# Mutating a nanobody against an ABM domain-containing protein

The target is an ABM domain-containing protein from Betaproteobacteria.

Target sequence: MFARVTHVQAKPEKLAEIVALYNDSVLPVLQQLQGFKSTFLLTDPASGKGMSITLWETEADRLAGDSDPALRDPIVAVMPLLAAAPVAQGFDAISLT

Starting nanobody, numbered sequentially along the chain: QLQLVESGGGLVQAGGSLRLSCTASGSGFIMGWFRQGPGKEREFVASIFLYGGITYYADSVKGRFTISRDNAKNTLYLQMNSLKSEDTAVYYCAAGFFYFTPDGEAHWGKGTRVTVSS

Computed backbone of the complex, before any changes:
Amino acid sequence: MFARVTHVQAKPEKLAEIVALYNDSVLPVLQQLQGFKSTFLLTDPASGKGMSITLWETEADRLAGDSDPALRDPIVAVMPLLAAAPVAQGFDAISLT
Amino acid sequence: QLQLVESGGGLVQAGGSLRLSCTASGSGFIMGWFRQGPGKEREFVASIFLYGGITYYADSVKGRFTISRDNAKNTLYLQMNSLKSEDTAVYYCAAGFFYFTPDGEAHWGKGTRVTVSS
Repeated sequence: MFARVTHVQAKPEKLAEIVALYNDSVLPVLQQLQGFKSTFLLTDPASGKGMSITLWETEADRLAGDSDPALRDPIVAVMPLLAAAPVAQGFDAISLT
Repeated sequence: QLQLVESGGGLVQAGGSLRLSCTASGSGFIMGWFRQGPGKEREFVASIFLYGGITYYADSVKGRFTISRDNAKNTLYLQMNSLKSEDTAVYYCAAGFFYFTPDGEAHWGKGTRVTVSS
């Protein structure tokens, strides 16, 4: 599997709203994308730091997810709630369980 | 395909100003500037998100650098004021749809060199 790890910095008072948007708007779109496997949203409520980890079947599916137009509106809603530009990295994901 | 062309680099004295430009030929929702100093890793400088004009700055440049975009010309600008020798670097324009991917999947320009002399 192939992971996209995205680092986000929330405005601390907006973290709950970001989690809600991710669950209600981002996740339903991700679930319809080719090769989508799963996603996790990690948060530190004290700092507003977050990390999303999205798993894809193939490297090509992960790359296509970086620019899929269906994600535009959910992402536009999230961006004003952030205090820093999102930065992401790709990883190979090995299931050990 | 997104293409990014930087310009405006040069030699400038400490305390001086310089304006960088980046012309984009494609689409994306986030654009920004990264820089790589001698013997250093590439680092984030500033970015602008197309919708709402939301900006982000590295702490080292806040109050000195201003990022802006001319929508009519599809051109990104970086106004650099109160330049320091530590600002000496190759400056890269970058674009992405929703986030930057600095590990080689990002859309990068070829860079423009800025040298700040004392």

The structures and binding effects described here may be plausible, but all are computed rather than measured.

## Phe100Trp

Should the binder take on Phe100Trp, recognition of the target is predicted to deteriorate. Phe100, in the CDR3 loop, rests against target Ala85 and forms backbone-to-backbone hydrogen bonds with Pro86 and Ala88. Tryptophan keeps those bonds but loses the Ala85 packing, and binder Tyr99 loses contact with target Thr6. The larger ring probably fits poorly here.

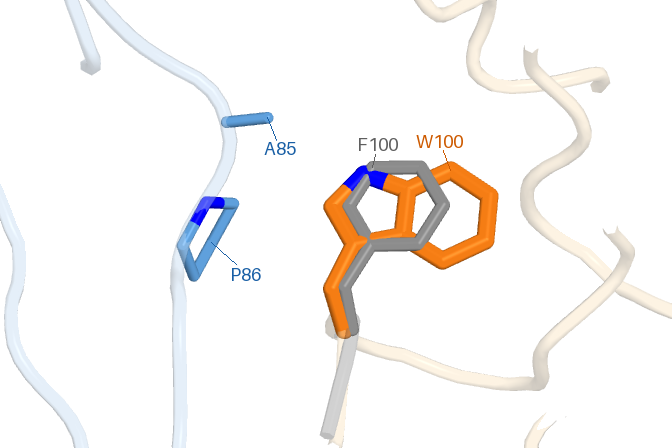
Phe100Trp near Ala85 and Pro86, with the old side chain in gray, the new one in orange and target residues in blue. Dashes in these pictures mark polar contacts in a single prediction; the discussion ignores those that don't recur across predictions.

## Tyr51Asp

The prediction for Tyr51Asp is a neutral change. In the parent, this CDR2 tyrosine lies against Arg72 and Val76 on a target helix, whereas the short aspartate only grazes them. That packing seems dispensable, although a negative charge near the arginine could be offsetting its loss. The parent keeps its tyrosine.

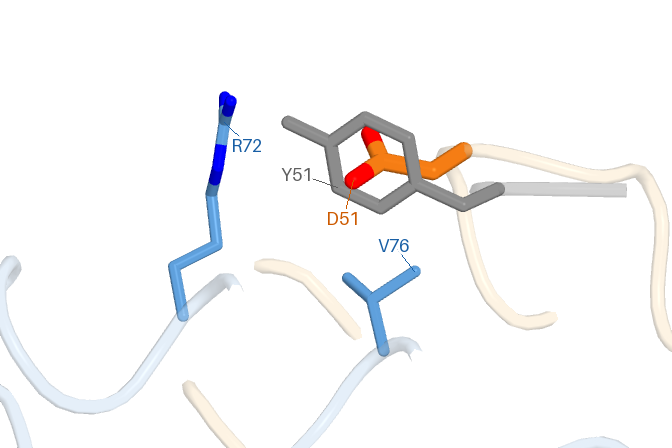
Tyr51Asp beside target Arg72 and Val76.

## Ile30Lys

With Ile30Lys, the complex is expected to be far looser than with the parent. Binder Ile30 only brushes target Met79, Ala85 and Pro86, all nonpolar. The mutant cannot be placed reliably on the target, so its contacts are unknown. One possibility is that a long, charged side chain is costly in such hydrophobic surroundings.

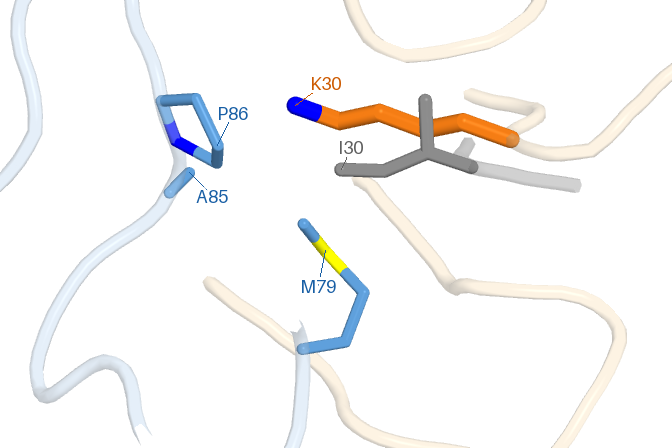
Ile30Lys with target Met79, Ala85 and Pro86.

## Phe97Tyr

For Phe97Tyr, predicted binding moves neither up nor down. Either ring sits against Ser67 in a helical part of the target, and the added hydroxyl gains no hydrogen bond across the interface. Further along CDR3, Asp103 stops packing against target Gln89, while binder Glu105 loses both an attraction to target Arg4 and a repulsion from Asp66, which may roughly cancel.

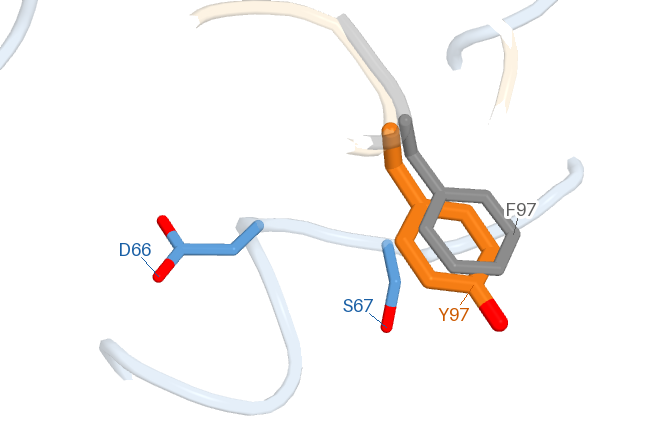
Phe97Tyr next to target Asp66 and Ser67.

## Phe97Ala

If Phe97Ala removes the ring altogether, modelled recognition stays about the same. Alanine still reaches target Ser67, suggesting that a small nonpolar group is enough for this contact. The mutant also gives up the hydrogen bond from binder Asp103 to target Gly90 and the salt bridge from binder Glu105 to target Arg4, at no evident cost.

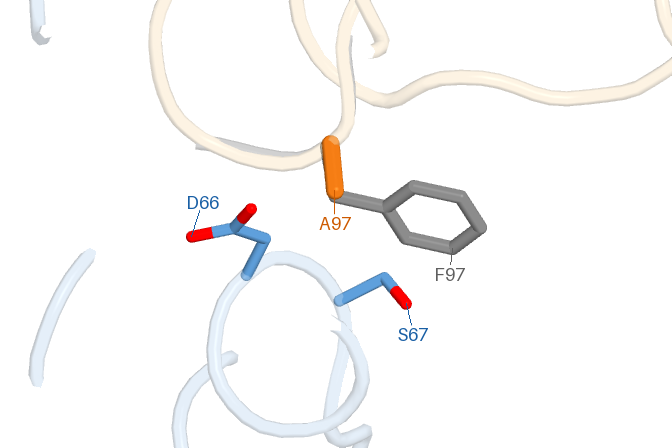
Phe97Ala next to target Asp66 and Ser67.

## Glu105Asp

Glu105Asp comes out as a neutral change in the predictions. The binder's glutamate has mixed company, forming salt bridges with target Arg4 and Arg62 while sitting near the negative Asp66. The shorter aspartate makes no lasting contact, and binder Asp103 loses its bond to target Gly90. Salt bridges beside a like charge may be worth little overall.

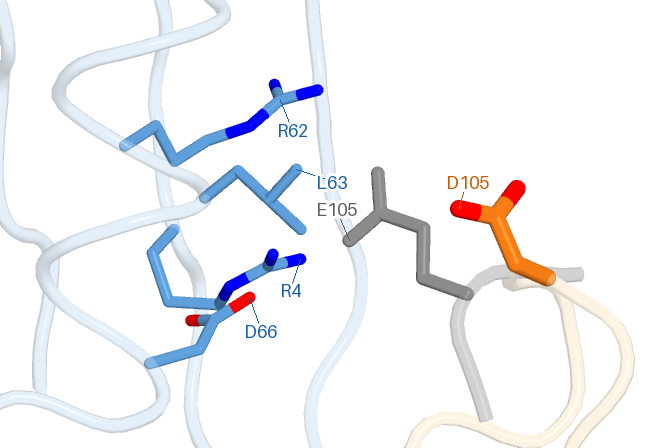
Glu105Asp with target Arg4, Arg62, Leu63 and Asp66.

## Tyr56Trp

The binder bearing Tyr56Trp is predicted to form a tighter complex than the parent. Tyr56, at the end of CDR2, covers target Met79 and the loop from Leu82 to Ala85, and hydrogen-bonds to the Met79 backbone. Tryptophan covers the same residues, extends to Pro86 and bonds to the Leu82 backbone instead. Binder Ile30 also settles against target Pro86.

The broader ring apparently suits this nonpolar patch while still offering a hydrogen-bond donor. This mutant becomes the parent.

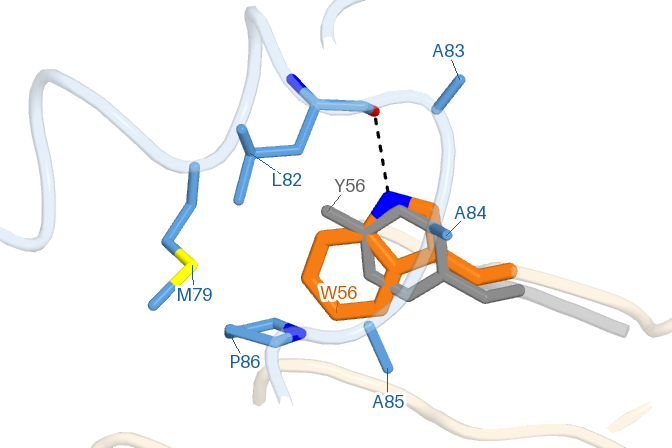
Tyr56Trp against target Met79 and the stretch from Leu82 to Pro86.

## Phe100Ile

Phe100Ile sends predicted binding downward. The backbone hydrogen bonds to target Pro86 and Ala88 survive, but the Ala85 packing disappears, and binder Ile30 and Trp56 both come away from target Pro86. Since a larger ring and a smaller, branched side chain both lose Ala85, phenylalanine's shape seems to matter more than hydrophobicity alone.

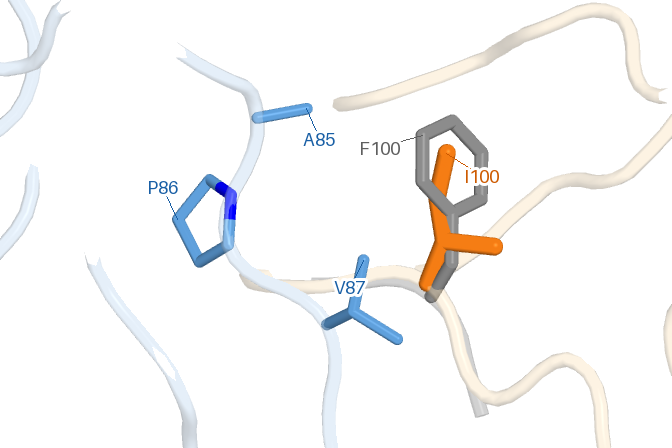
Phe100Ile near target Ala85, Pro86 and Val87.

## Glu105Lys

Should Glu105Lys reverse the charge at this binder position, recognition is expected to continue essentially unaltered. Lysine finds no stable partner, so the salt bridges to target Arg4 and Arg62 vanish along with the repulsion from Asp66. Binder Phe98 picks up a contact with target Asp68. As with aspartate, the result suggests that position 105 contributes little.

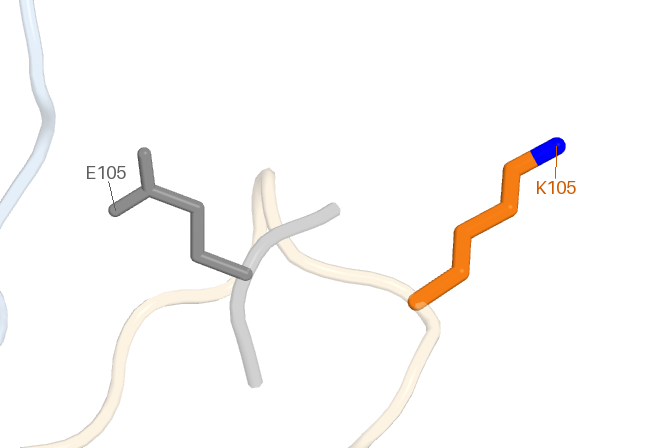
Glu105Lys, with the old binder laid onto the new pose and no target residue close enough to draw.

## Phe98Tyr

The computed verdict on Phe98Tyr is an improvement. This CDR3 ring already nestles among target Asp66, Ser67, Leu71, Arg72 and Ile75, a largely helical surface. Tyrosine retains all of that, adds packing against Asp68 and hydrogen-bonds to the backbone of Asp68 and Arg72.

The hydroxyl probably pays off because the ring holds it near backbone partners, which the same mutation at binder position 97 does not gain. Tyr98 joins Trp56 in the parent.

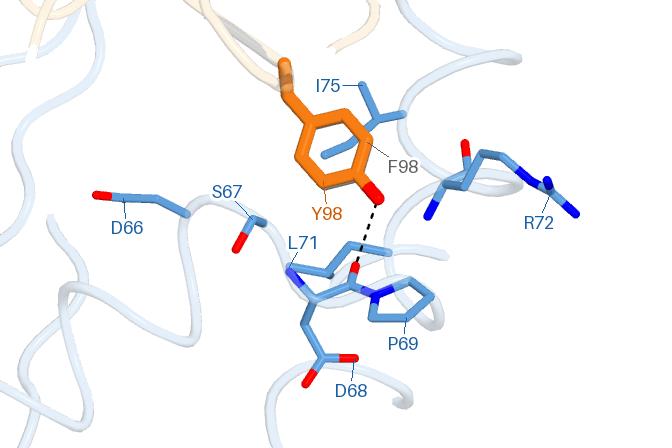
Phe98Tyr among target Asp66, Ser67, Asp68, Leu71, Arg72 and Ile75.

## Gly104Asp

With Gly104Asp, the modelled complex is likely tighter than with the parent. Neither residue touches the target consistently, so the contacts do not explain the result. Replacing a flexible glycine might steady CDR3, or the added charge might act at a distance, but both ideas are conjecture. Asp104 is carried forward.

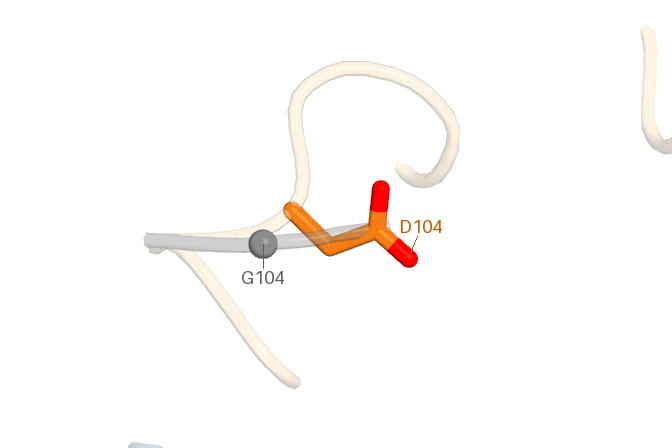
Gly104Asp, with no target residue close enough to draw.

## Tyr98His

For Tyr98His, the direction of predicted binding is steeply downward. Of tyrosine's packing partners on the target, histidine keeps only Ile75, and a hydrogen bond to the Asp66 backbone replaces those to Asp68 and Arg72. Binder Phe29, Ile30 and Tyr99 also lose contacts, though Phe97 and Asp103 gain some. The smaller, more polar ring seems unable to fill this site.

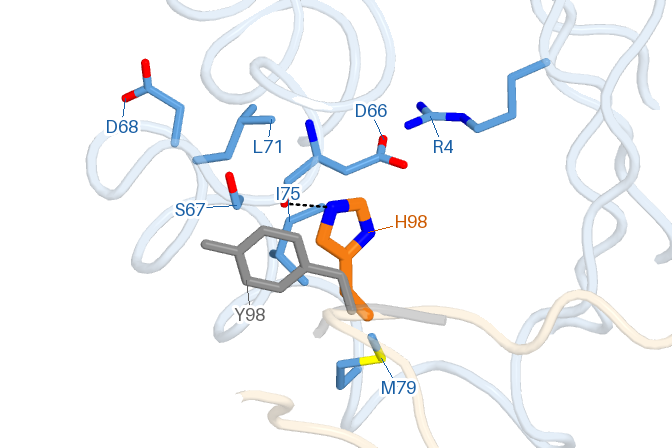
Tyr98His with target residues including Asp66, Ser67, Asp68, Leu71 and Ile75.

## Phe49Val

If the binder carries Phe49Val, recognition is predicted to weaken. Phe49, in CDR2, spans Val76 and Met79 on the target helix, but valine reaches only Met79. Binder Tyr51 also loses its packing against target Arg72 and Val76, as does binder Ile30 against target Pro86. Valine is suitably nonpolar but probably too short to cover the helix and support its neighbours.

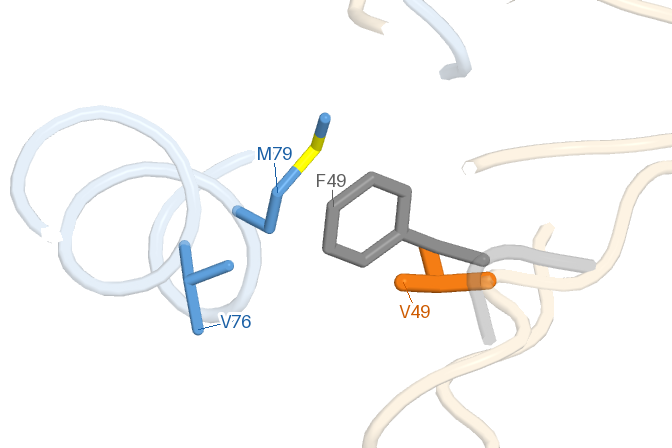
Phe49Val facing target Val76 and Met79.

## Asp103His

Asp103His amounts to a neutral change in predicted binding. The binder's aspartate leans on Gln89 in a target strand and hydrogen-bonds to the Gly90 backbone. Histidine keeps the packing and bonds to Gln89 instead, which looks like an even trade, although binder Phe44 and Tyr98 lose touch with target Ala85 and Asp68, respectively. The parent retains Asp103.

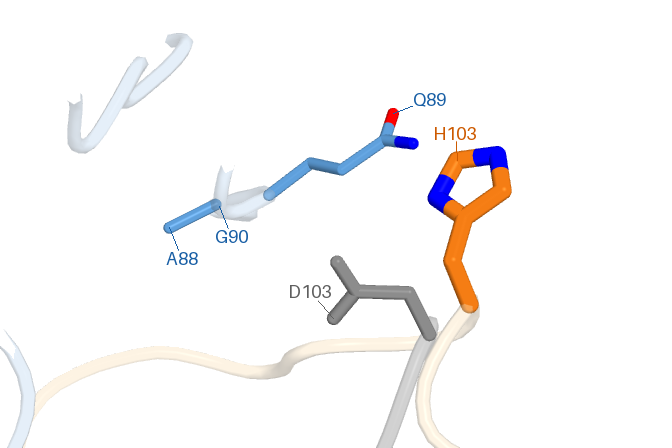
Asp103His alongside target Ala88, Gln89 and Gly90.

## Phe49Asn

The complex bearing Phe49Asn is expected to be much looser than the parent's. Asparagine holds on to neither Val76 nor Met79 of the target, and binder Ile30, Trp56 and Tyr98 each lose some packing. From phenylalanine to valine to asparagine, the outcome worsens as nonpolar surface shrinks, suggesting that this face of the helix needs a large hydrophobic partner.

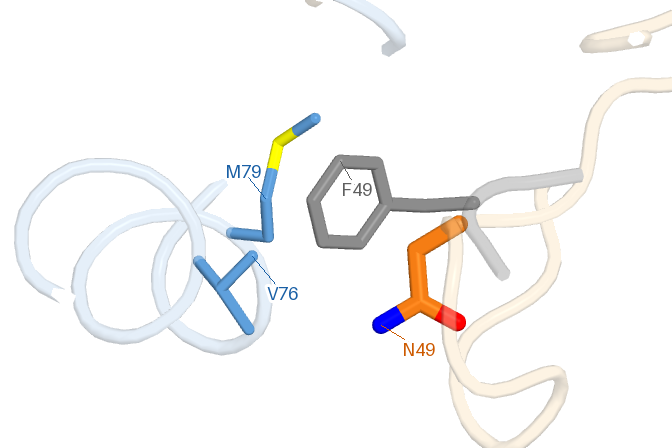
Phe49Asn facing target Val76 and Met79.

## Phe97Asn

With Phe97Asn, computed binding heads downward. Where phenylalanine rests on target Ser67, asparagine only skims Asp66 and Ser67. Neighbouring binder Tyr98 loses its own Ser67 contact, and binder Phe29 and Ile30 lose packing too. Alanine is tolerated here in an earlier parent, so the missing ring is an unlikely explanation on its own. A polar amide close to the backbone may be the trouble.

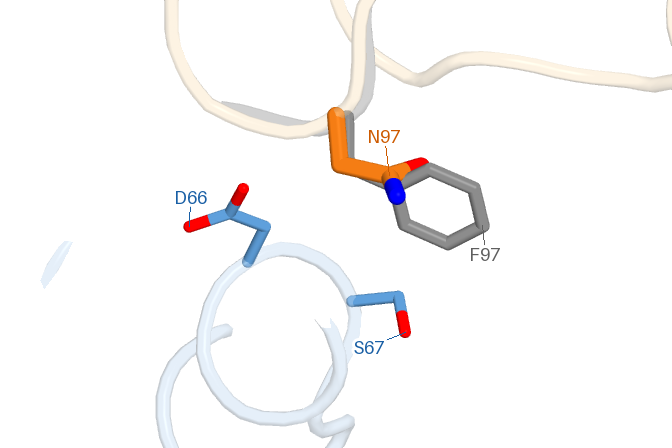
Phe97Asn next to target Asp66 and Ser67.

## Trp56Gln

Should Trp56Gln be made, modelled recognition deteriorates. Glutamine hydrogen-bonds to the target's Met79 backbone, as the starting tyrosine does, but packs only against Ala83 and Ala84, giving up packing with Met79, Leu82 and Ala85. Elsewhere in the binder, Phe44, Phe49 and Asp103 gain contacts while Phe29, Ile30 and Tyr99 lose them. A hydrogen bond apparently cannot stand in for a broad ring.

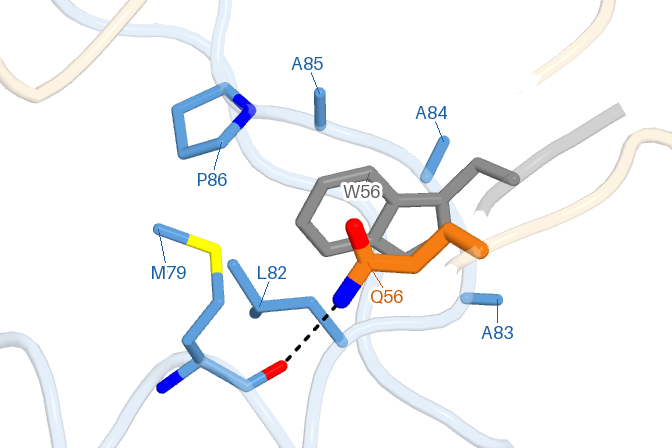
Trp56Gln against target Met79 and the stretch from Leu82 to Pro86.

## Trp56Met

The prediction for Trp56Met is a setback. Methionine preserves packing with target Met79, Leu82, Ala84 and Ala85, but loses Ala83 and the hydrogen bond to the Leu82 backbone. Binder Phe44 and Phe49 again gain contacts while Phe29 and Ile30 lose theirs. Read alongside glutamine, this suggests that the site rewards wide coverage and a donor in the same side chain.

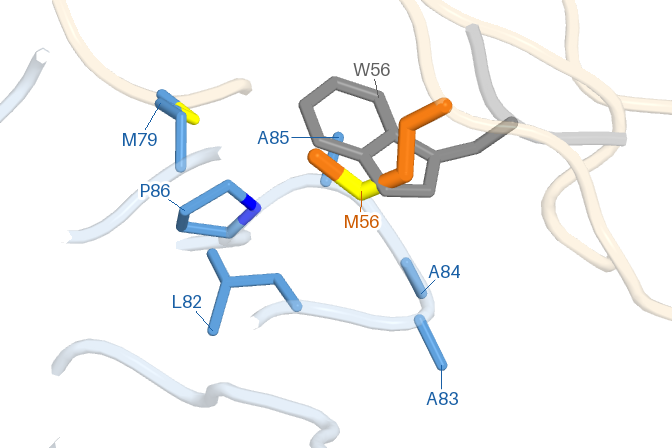
Trp56Met against target Met79 and the stretch from Leu82 to Pro86.

## Tyr99Leu

The binder with Tyr99Leu is predicted to form a far looser complex than the parent. Tyr99 reaches from CDR3 to target Arg4, Thr6, Asp66, Pro86 and Ala88, and hydrogen-bonds to Asp66. Leucine keeps Thr6, Pro86 and Ala88 but loses Arg4 and Asp66, while binder Phe29, Ile30 and Phe44 also shed contacts. Tyrosine's length and hydroxyl probably let it bridge the target's strands and helix in a way leucine cannot.

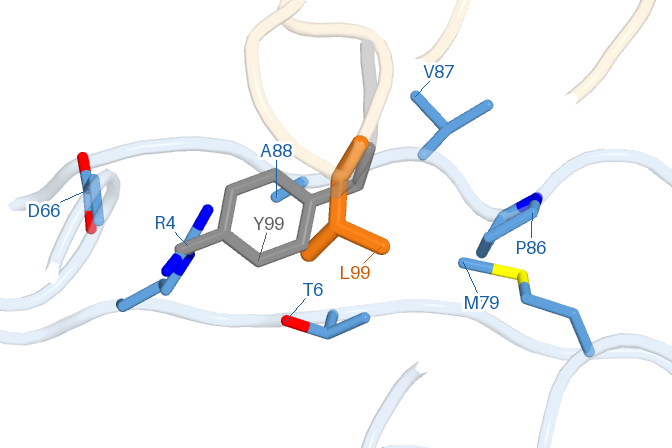
Tyr99Leu with target residues including Arg4, Thr6, Asp66, Pro86 and Ala88.

## What this target wants from a binder

The best design combines Tyr56Trp, Phe98Tyr and Gly104Asp, and its predicted binding is far better than that of the starting nanobody. Its interface is modelled with confidence.

Final sequence: QLQLVESGGGLVQAGGSLRLSCTASGSGFIMGWFRQGPGKEREFVASIFLYGGITWYADSVKGRFTISRDNAKNTLYLQMNSLKSEDTAVYYCAAGFYYFTPDDEAHWGKGTRVTVSS

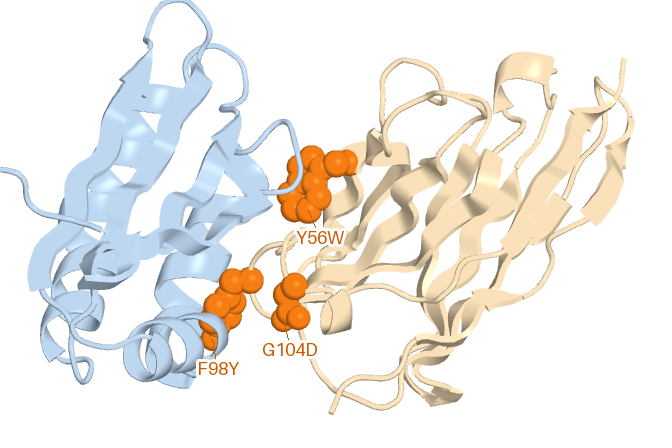
The whole final complex, with the target in pale blue, the binder in pale orange and side chains that differ from the start as orange spheres.

The predictions favor an interface carried by aromatic side chains at binder positions 49, 56, 98, 99 and 100. Phe49 covers Val76 and Met79 on the target helix, while binder Phe100 fits against target Ala85 and pairs its backbone with Pro86 and Ala88. The others combine packing with hydrogen bonds to the target: Trp56 to the Leu82 backbone, Tyr98 to the backbone of Asp68 and Arg72, and Tyr99 to Asp66.

Aspartate is also favored over glycine at binder position 104, for reasons the contacts leave open. Positions 51, 103 and 105 tolerate the replacements tried, and 97 accepts tyrosine or alanine.

The changes to avoid, according to the predictions, are lysine at 30, asparagine at 97, tryptophan or isoleucine at 100, and smaller side chains at 49, 56, 98 or 99. Above all, they favor rings that fill their sites, with a hydrogen-bonding group where the target offers a partner.